# Side chains at the interface of a minibinder and adenosylcobinamide kinase

The target was adenosylcobinamide kinase from Halanaerobiales, an enzyme of coenzyme B12 biosynthesis.

Target sequence, possibly a single domain of the protein: MGDSTKQSVLVLGGARSGKSSFAEDMAYNWGQEDVTYIATAEAGDEEMKERIQKHQESRPSTWKTVEETKDVASRIINLAQETEVILLDCLTVLVSNLLLQGEDFGTEDYEFVNGEEKAEAALTEIERLANNLKQASANIIIVSNEVGQGLVPPYPLSRVYRDTVGRANQIIAQVVDEVYITYAGLPVEIKELGRANKAKFRGQIDGG

Starting minibinder, 80 residues: SSRMLLALLRGADLDRPQTPDEVVAHVREIASDDDSIADLEPIDPADPHRQLVRVDGVLRFELTISEDGRHVDMRPLPPQ

Predicted structure:
């Protein structure tokens, strides 16, 4: 017996697909002014200042902004007690933060090592987030990038990154109630369609 | 974002040779994966192997592309 009005949603899309606008519209429809926006981007002071200003200009001024670049899983549980809707922007950047934590890029001979091990550690944190989504007491909207369309990257680390984001998207998609993909500004819910197609191959159609 | 560009392209060896134009396209795609726009411009128009990189309008990096197209280096610019 849970909160039957709680919902969780993953919104996927590429650059300029409309994913952020759709997620913001959903957040407003669910929570009005009672929305907490979680910003996962962390960079130097100037880049962060620019992102904060950009988000404030595009969103209601009454929304609370929280910066959390790594421990989103714990932060969501705590924030869900204080807000109607959490909008997490975005899973892609969270994954990159987890992959890159502890790296020192300042040397001439920098080499990113142990990529597979770092990917596994990042995905362990994504599993923890996924488990906490099931227990959160707020509506939750997660934005992420659909990666893997476009040029084939000739960079080995780019392939590790794209694989890790793709796997993270699948982990989150499995636990949320709905998954949307945005294309040309048009959102399409794809999780129900995917279940129906899998049931077809197993000889069953999900009775609806 | 800027950290992902740095991580993926700081001293990176390429699987196959790339022209400067091909490298520029990859940098733009990596940036667009998290909704950033990367703009690149050669420091010297006669030398496309050294480029200034702006991310969302802000100058962030110098990109160096080896002559054989098999190595790239994305370096943060010093604070000004």

The site spanned several target helices and loops. The binder's first helix lay against the target's Leu100, Phe105, Leu157 and Tyr161, while its second ran past the loop bearing target Pro154 and Tyr155 toward a more polar region around target Lys19, Asn145 and Arg162.

All structures and changes in binding described here were computed by a model, and none was measured. Each design made substitutions in the baseline, meaning the best binder up to that point.

## The second helix

The first design had threonine in place of Asp33 and tyrosine in place of Arg75. Asp33 had rested on target Val147, formed a salt bridge with target Arg162 and hydrogen-bonded through its backbone to target Asn145; Arg75 had only grazed target Glu108. Predicted binding was essentially unchanged, and the start remained the baseline. Thr33 kept the backbone bond but traded the salt bridge for packing and a hydrogen bond with target Tyr161, perhaps an even exchange. Tyr75 found no lasting partner.

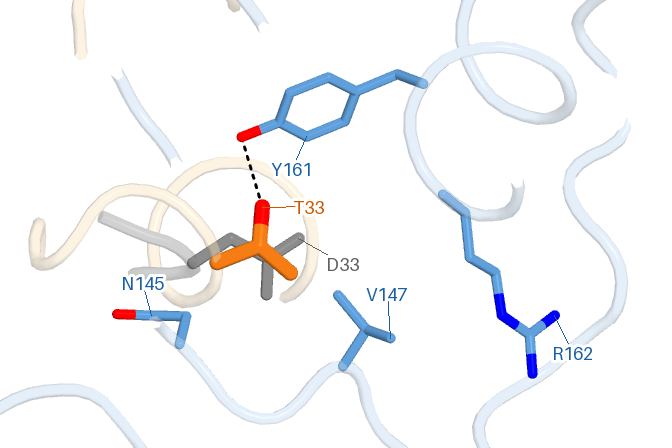
Threonine (orange) in place of binder Asp33 (gray), with the target's Asn145, Val147, Tyr161 and Arg162 in blue. These views use one predicted model apiece and draw its polar contacts as dashes; the text goes by what most predictions agree on, which may be fewer bonds.

Next came lysine in place of Glu29, which had lain against the target's Gly150 and Leu151 and paired with its Arg162. The design was predicted to bind about as well as the baseline and was not kept. Lys29 preserved the packing and hydrogen-bonded to the backbone of target Gln149. That may have offset the loss of salt bridges to target Arg162, both here and from binder Asp33.

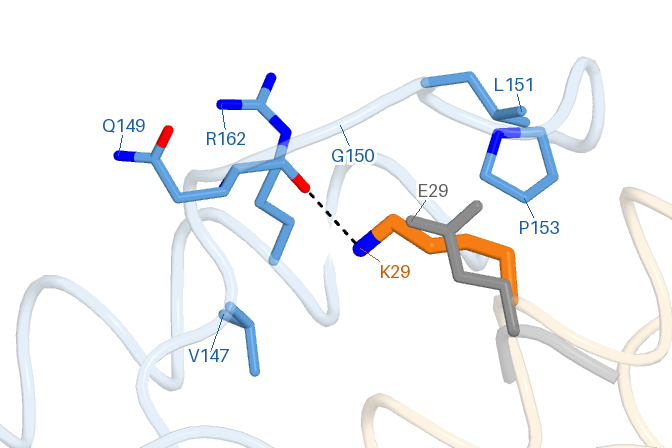
Lysine in place of binder Glu29, near the target's Gln149, Gly150, Leu151 and Arg162.

Phenylalanine in place of Asp34 changed a residue that had only brushed the target's Val93 and Asn145. This design was predicted to bind far more tightly and became the baseline. The ring settled against the target's Thr92, Ser96 and Tyr161. It probably filled space that aspartate had left unused, burying nonpolar surface without the cost of stripping water from a charge.

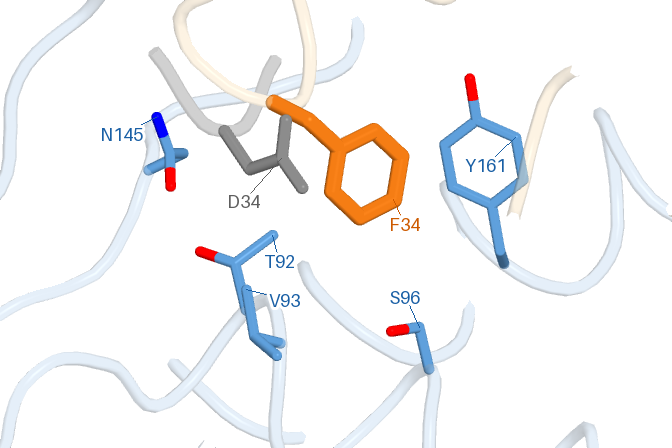
Phenylalanine in place of binder Asp34, among the target's Thr92, Val93, Ser96, Asn145 and Tyr161.

## The first helix and the flanking contacts

Binder Ala7 sat against the target's Leu100 and Phe105. Valine in its place was predicted to impair binding, so alanine stayed. Val7 reached the same partners, while binder Met4 lost contact with the target's Leu157 and Tyr161. A branched side chain may have shifted this closely fitted helix, and valine also favors helices less than alanine does.

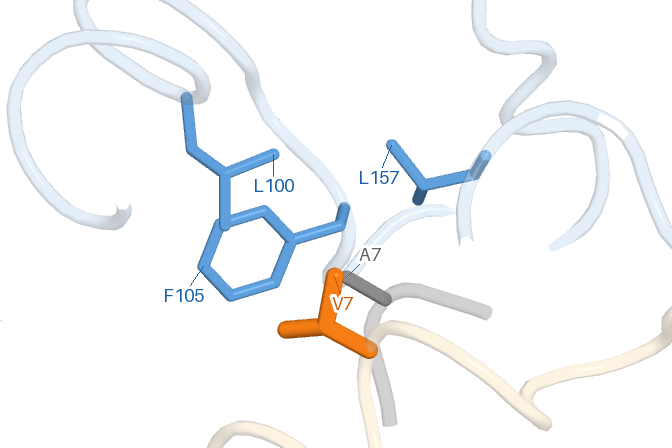
Valine in place of binder Ala7, beside the target's Leu100, Phe105 and Leu157.

Another design combined isoleucine in place of Ser32, which had skimmed target Ala15, with asparagine in place of Arg60, a strand residue salt-bridged to target Glu50. It was predicted to bind more weakly and was dropped. Ile32 made only marginal contact, and Asn60 scarcely reached target Glu47. Losing a positive charge beside an acidic patch could explain the result, although neither substitution was tested alone.

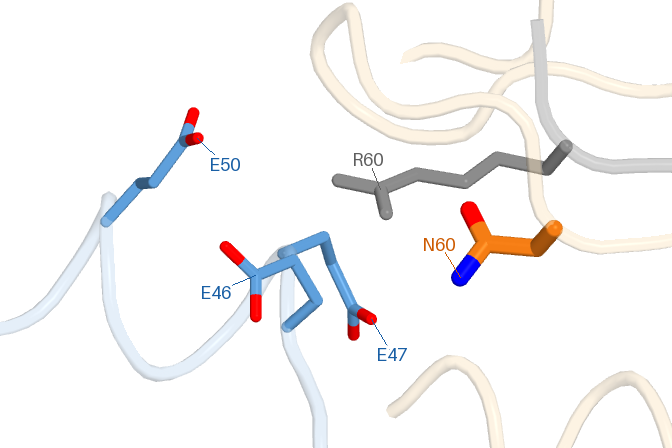
Asparagine in place of binder Arg60, near the target's Glu46, Glu47 and Glu50.

Isoleucine in place of Ala7 was then paired with tryptophan in place of Leu8. The alanine had faced the target's Leu100 and Phe105, and the leucine its Leu157, Ser158 and Tyr161. Together they were predicted to impair binding, and the baseline stood. Trp8 hydrogen-bonded to target Ser96 and spread onto the target's Leu99, Leu100 and Phe112, but binder Met4 lost the same partners as it had with Val7. Branching at position 7 or crowding by the indole may have outweighed the added contact.

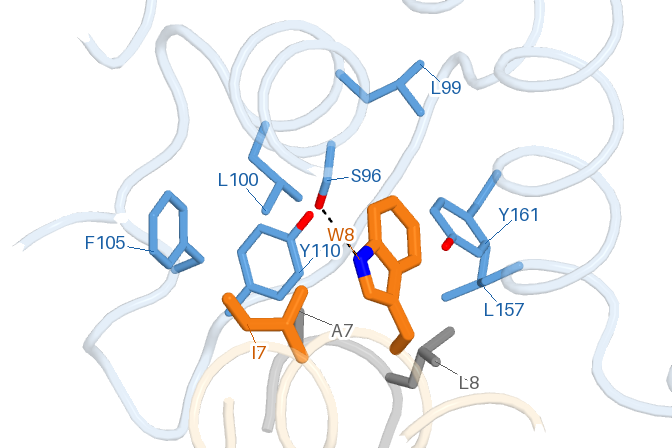
Isoleucine and tryptophan in place of binder Ala7 and Leu8, with the target's Ser96, Leu100, Phe105 and Tyr161.

The following design carried isoleucine in place of both Leu8 and Ala12. Leu8 had contacted the target's Leu157, Ser158 and Tyr161, whereas Ala12, on the first strand, had no consistent partner. The pair was predicted to improve binding and joined Phe34 in the baseline. Ile8 now reached target Tyr155, Ile12 lightly touched that ring, and binder Gln18 hydrogen-bonded to it. Better enclosure of the tyrosine seemed the likely gain, though the credit could not be divided between the substitutions.

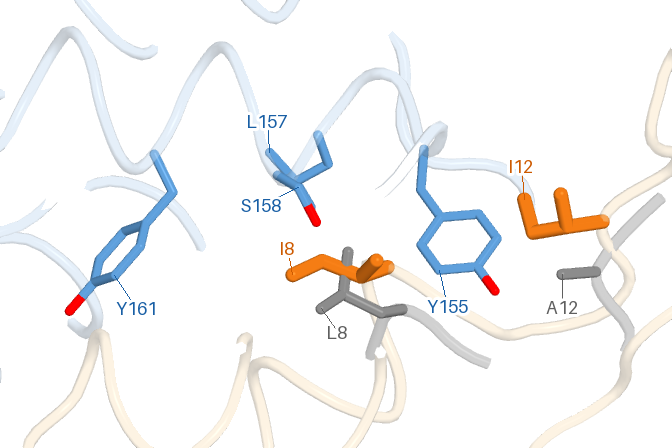
Isoleucines in place of binder Leu8 and Ala12, with the target's Tyr155, Leu157, Ser158 and Tyr161.

At the end of the first helix, Leu9 also leaned on target Tyr155. With phenylalanine in its place, the binder was predicted to bind more tightly, and this became the baseline. Phe9 kept the same partner, binder Gln18 added packing against it, and binder Ile8 and Ile30 met target Tyr161. A broad aromatic face probably suited the tyrosine better than leucine had, with adjustments nearby perhaps contributing.

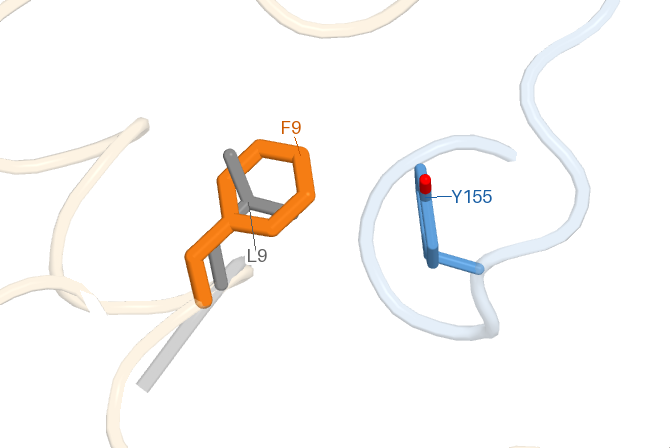
Phenylalanine in place of binder Leu9, next to target Tyr155.

Near the other end of that helix, tryptophan went in place of Arg3. The arginine had stretched across the target's Leu100 and Phe105, hydrogen-bonding to the leucine's backbone and forming a salt bridge with target Glu42. The substitution was predicted to impair binding and was discarded. Trp3 touched only target Phe105, suggesting that a rigid ring could not replace a flexible stalk with a charged tip.

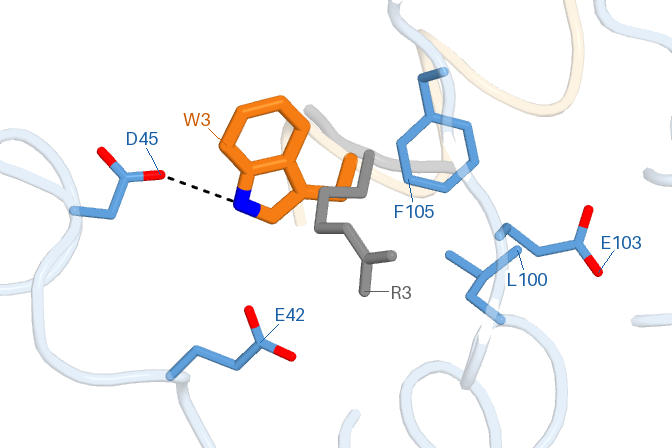
Tryptophan in place of binder Arg3, near the target's Glu42, Leu100 and Phe105.

## The charged rim and the hydrophobic patch

Aspartate in place of Glu29 shortened a second-helix side chain that had touched target Leu151 and paired with target Arg162. This design was predicted to bind more weakly, so glutamate remained. Asp29 held the salt bridge and hydrogen-bonded to the leucine's backbone, but no longer packed against it. Since lysine had been tolerated in an earlier baseline, length and packing seemed to matter more here than charge.

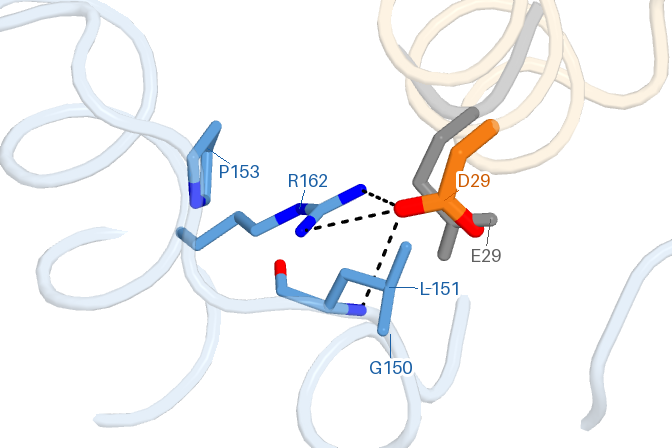
Aspartate in place of binder Glu29, with the target's Gly150, Leu151, Pro153 and Arg162.

Alanine in place of Arg3 came together with arginine in place of Met4. Arg3 had engaged the target's Glu42, Leu100 and Phe105, and Met4 had nestled among its Ser96, Leu100, Leu157 and Tyr161. The combination was predicted to impair binding severely and went no further. Ala3 retained only target Phe105, while Arg4 hydrogen-bonded to the target's Ser96 and Asn97 and gave up the hydrophobic partners. Both the missing salt bridge and a charge in nonpolar surroundings could have contributed.

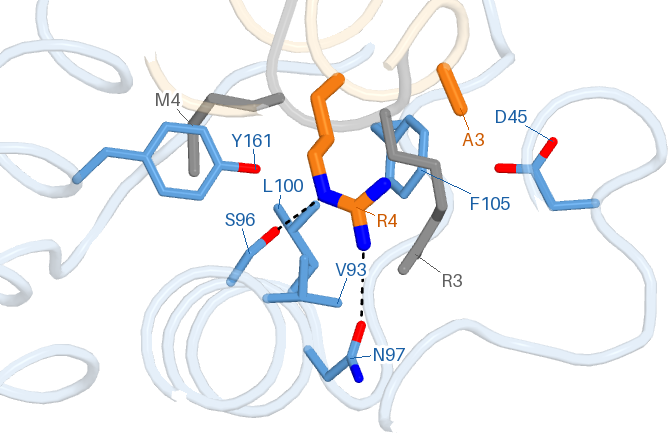
Alanine and arginine in place of binder Arg3 and Met4, with the target's Ser96, Asn97, Leu100, Phe105 and Tyr161.

In the loop after the second helix, Asp35 formed a salt bridge with target Lys19 and a hydrogen bond with target Asn145. With histidine in its place, the design was predicted to bind far more weakly and was set aside. His35 packed against and hydrogen-bonded to the same residues, but the salt bridge was gone. A largely neutral ring was probably a poor substitute for a carboxylate beside the lysine.

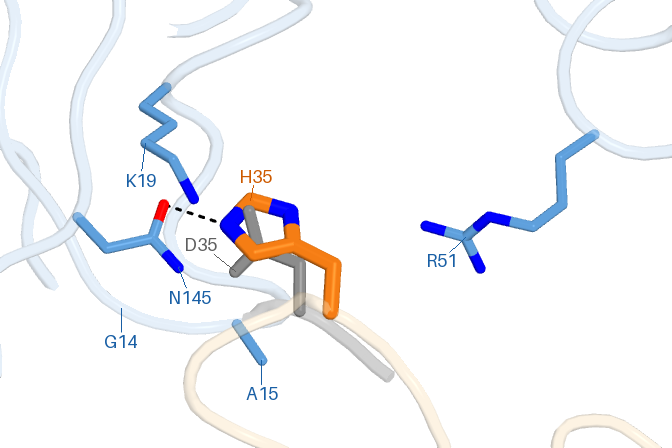
Histidine in place of binder Asp35, near the target's Lys19, Arg51 and Asn145.

Leucine in place of Ile8 restored the starting residue, alongside glutamine in place of Phe9. Both outgoing residues had rested on target Tyr155, and Ile8 also on the target's Leu157 and Tyr161. Much weaker binding was predicted, leaving the baseline as it was. Gln9 still touched target Tyr155, but Leu8 did not, and binder Ile12 lost contact with it too. Thinner nonpolar cover over the tyrosine was a plausible cause, though each substitution's share was unknown.

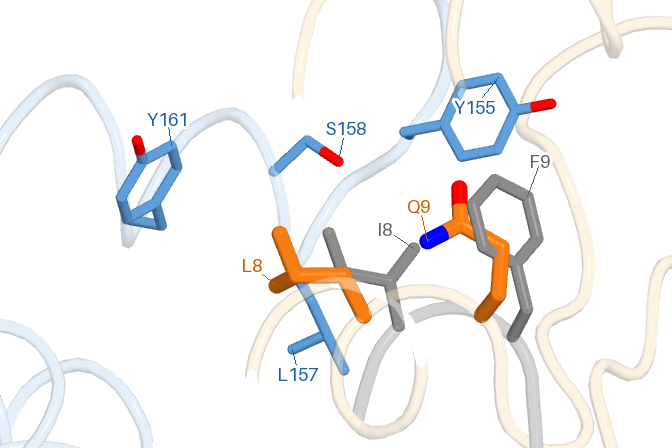
Leucine and glutamine in place of binder Ile8 and Phe9, with the target's Tyr155, Leu157, Ser158 and Tyr161.

In this baseline, binder Arg60 made only glancing contact with target Glu47. Lysine in its place left predicted binding about the same and was not adopted. Lys60 formed a salt bridge with target Asp45. Either positive side chain seemed acceptable at this acidic edge, where competition from water may have made an ion pair worth little.

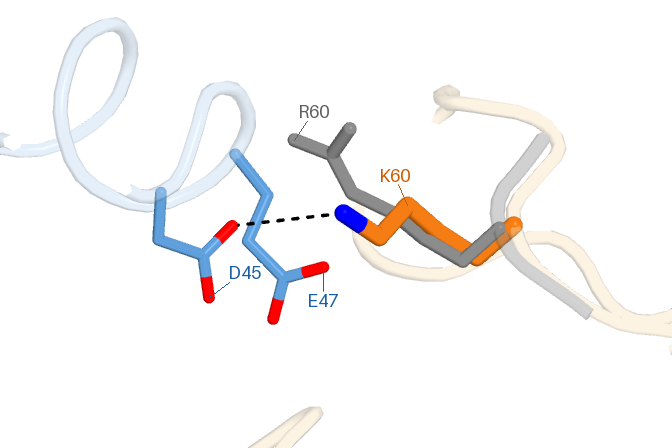
Lysine in place of binder Arg60, beside the target's Asp45 and Glu47.

Glutamine was then put in place of Met4, which had lain among the target's Ser96, Leu100, Leu157 and Tyr161. This was predicted to impair binding greatly, and methionine was retained. Gln4 hydrogen-bonded to target Ser96 but lost the hydrophobic contacts, much as Arg4 had. Because glutamine is close to methionine in size, the result pointed to a need for nonpolar character.

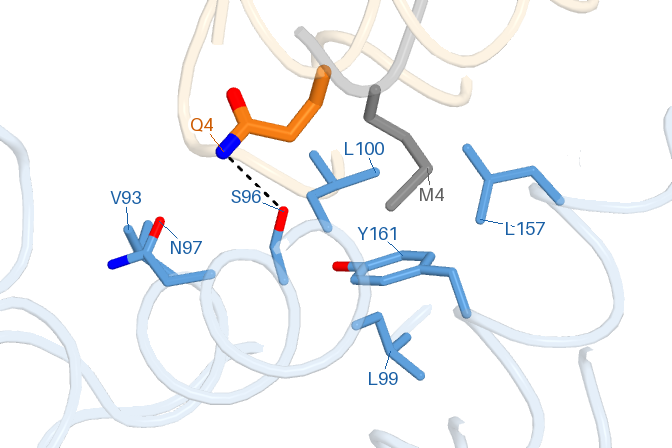
Glutamine in place of binder Met4, among the target's Ser96, Leu100, Leu157 and Tyr161.

## The binder's loops and amino terminus

Isoleucine in place of Gln18 altered a loop residue that had packed against and hydrogen-bonded to target Tyr155. No appreciable change in binding was predicted, and the baseline was kept. Ile18 hardly reached the ring, so the glutamine's contacts had probably contributed little.

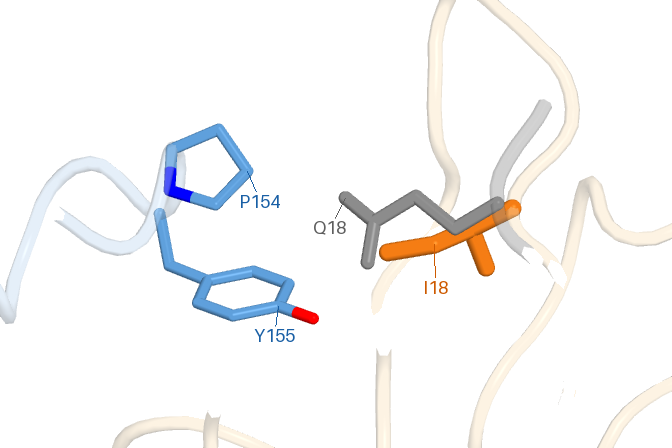
Isoleucine in place of binder Gln18, near the target's Pro154 and Tyr155.

Phenylalanine in place of Ser2 was combined with glutamate in place of Asp35. Ser2 had just reached target Glu47, while Asp35 had engaged the target's Lys19 and Asn145. The design was predicted to bind more weakly and was not carried forward. Phe2 lay against target Met48. Glu35 kept the salt bridge but hydrogen-bonded to the backbone of target Arg16 instead of to target Asn145. The longer acid may have fitted less well, though a cost from Phe2 could not be excluded.

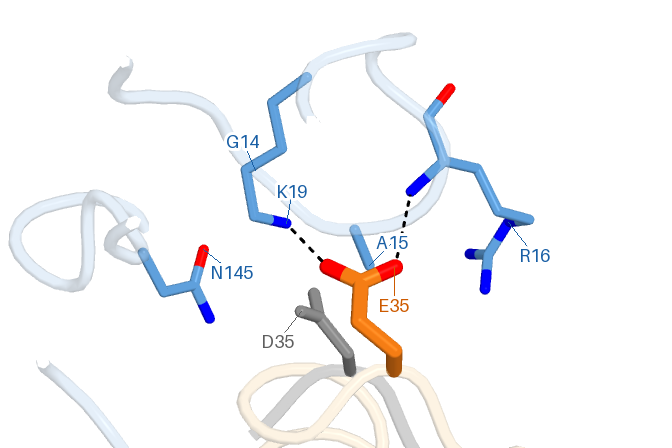
Glutamate in place of binder Asp35, with the target's Ala15, Arg16, Lys19 and Asn145.

## The interface as a whole

The best design had isoleucine in place of Leu8 and Ala12, and phenylalanine in place of Leu9 and Asp34. Its interface was modelled with confidence, and it was predicted to bind far more tightly than the start.

Its sequence: SSRMLLAIFRGIDLDRPQTPDEVVAHVREIASDFDSIADLEPIDPADPHRQLVRVDGVLRFELTISEDGRHVDMRPLPPQ

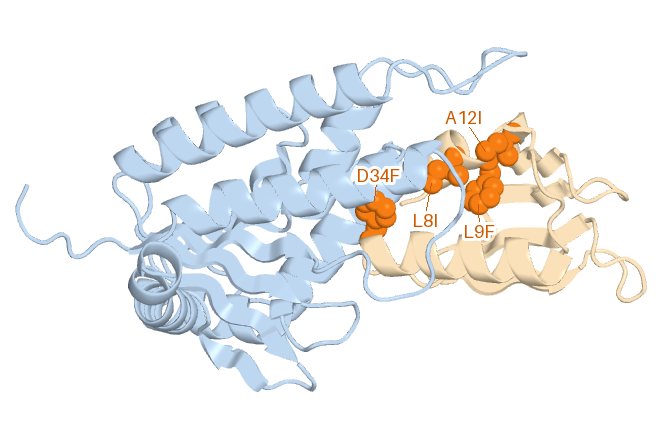
The final complex, with the target pale blue, the binder pale orange and side chains that differ from the start as orange spheres.

The predictions favored a binder that covered the target's exposed hydrophobic side chains. Binder Phe34 against target Tyr161 and nonpolar Met4 among the target's Leu100, Leu157 and Tyr161 had the clearest support. Around target Tyr155, they favored an aromatic ring at binder position 9, with isoleucines at 8 and 12 supported as a pair.

At the binder's rim, they favored arginine at position 3, a side chain at 29 long enough to lie against target Leu151, and aspartate at 35 facing target Lys19. Binder position 18 tolerated isoleucine, and 60 accepted lysine. They disfavored polar residues at binder position 4, branched replacements for the small Ala7, and loss of the negative charge at 35. New hydrogen bonds did not rescue predicted binding when the hydrophobic packing of Met4 or the salt bridge of Asp35 was given up.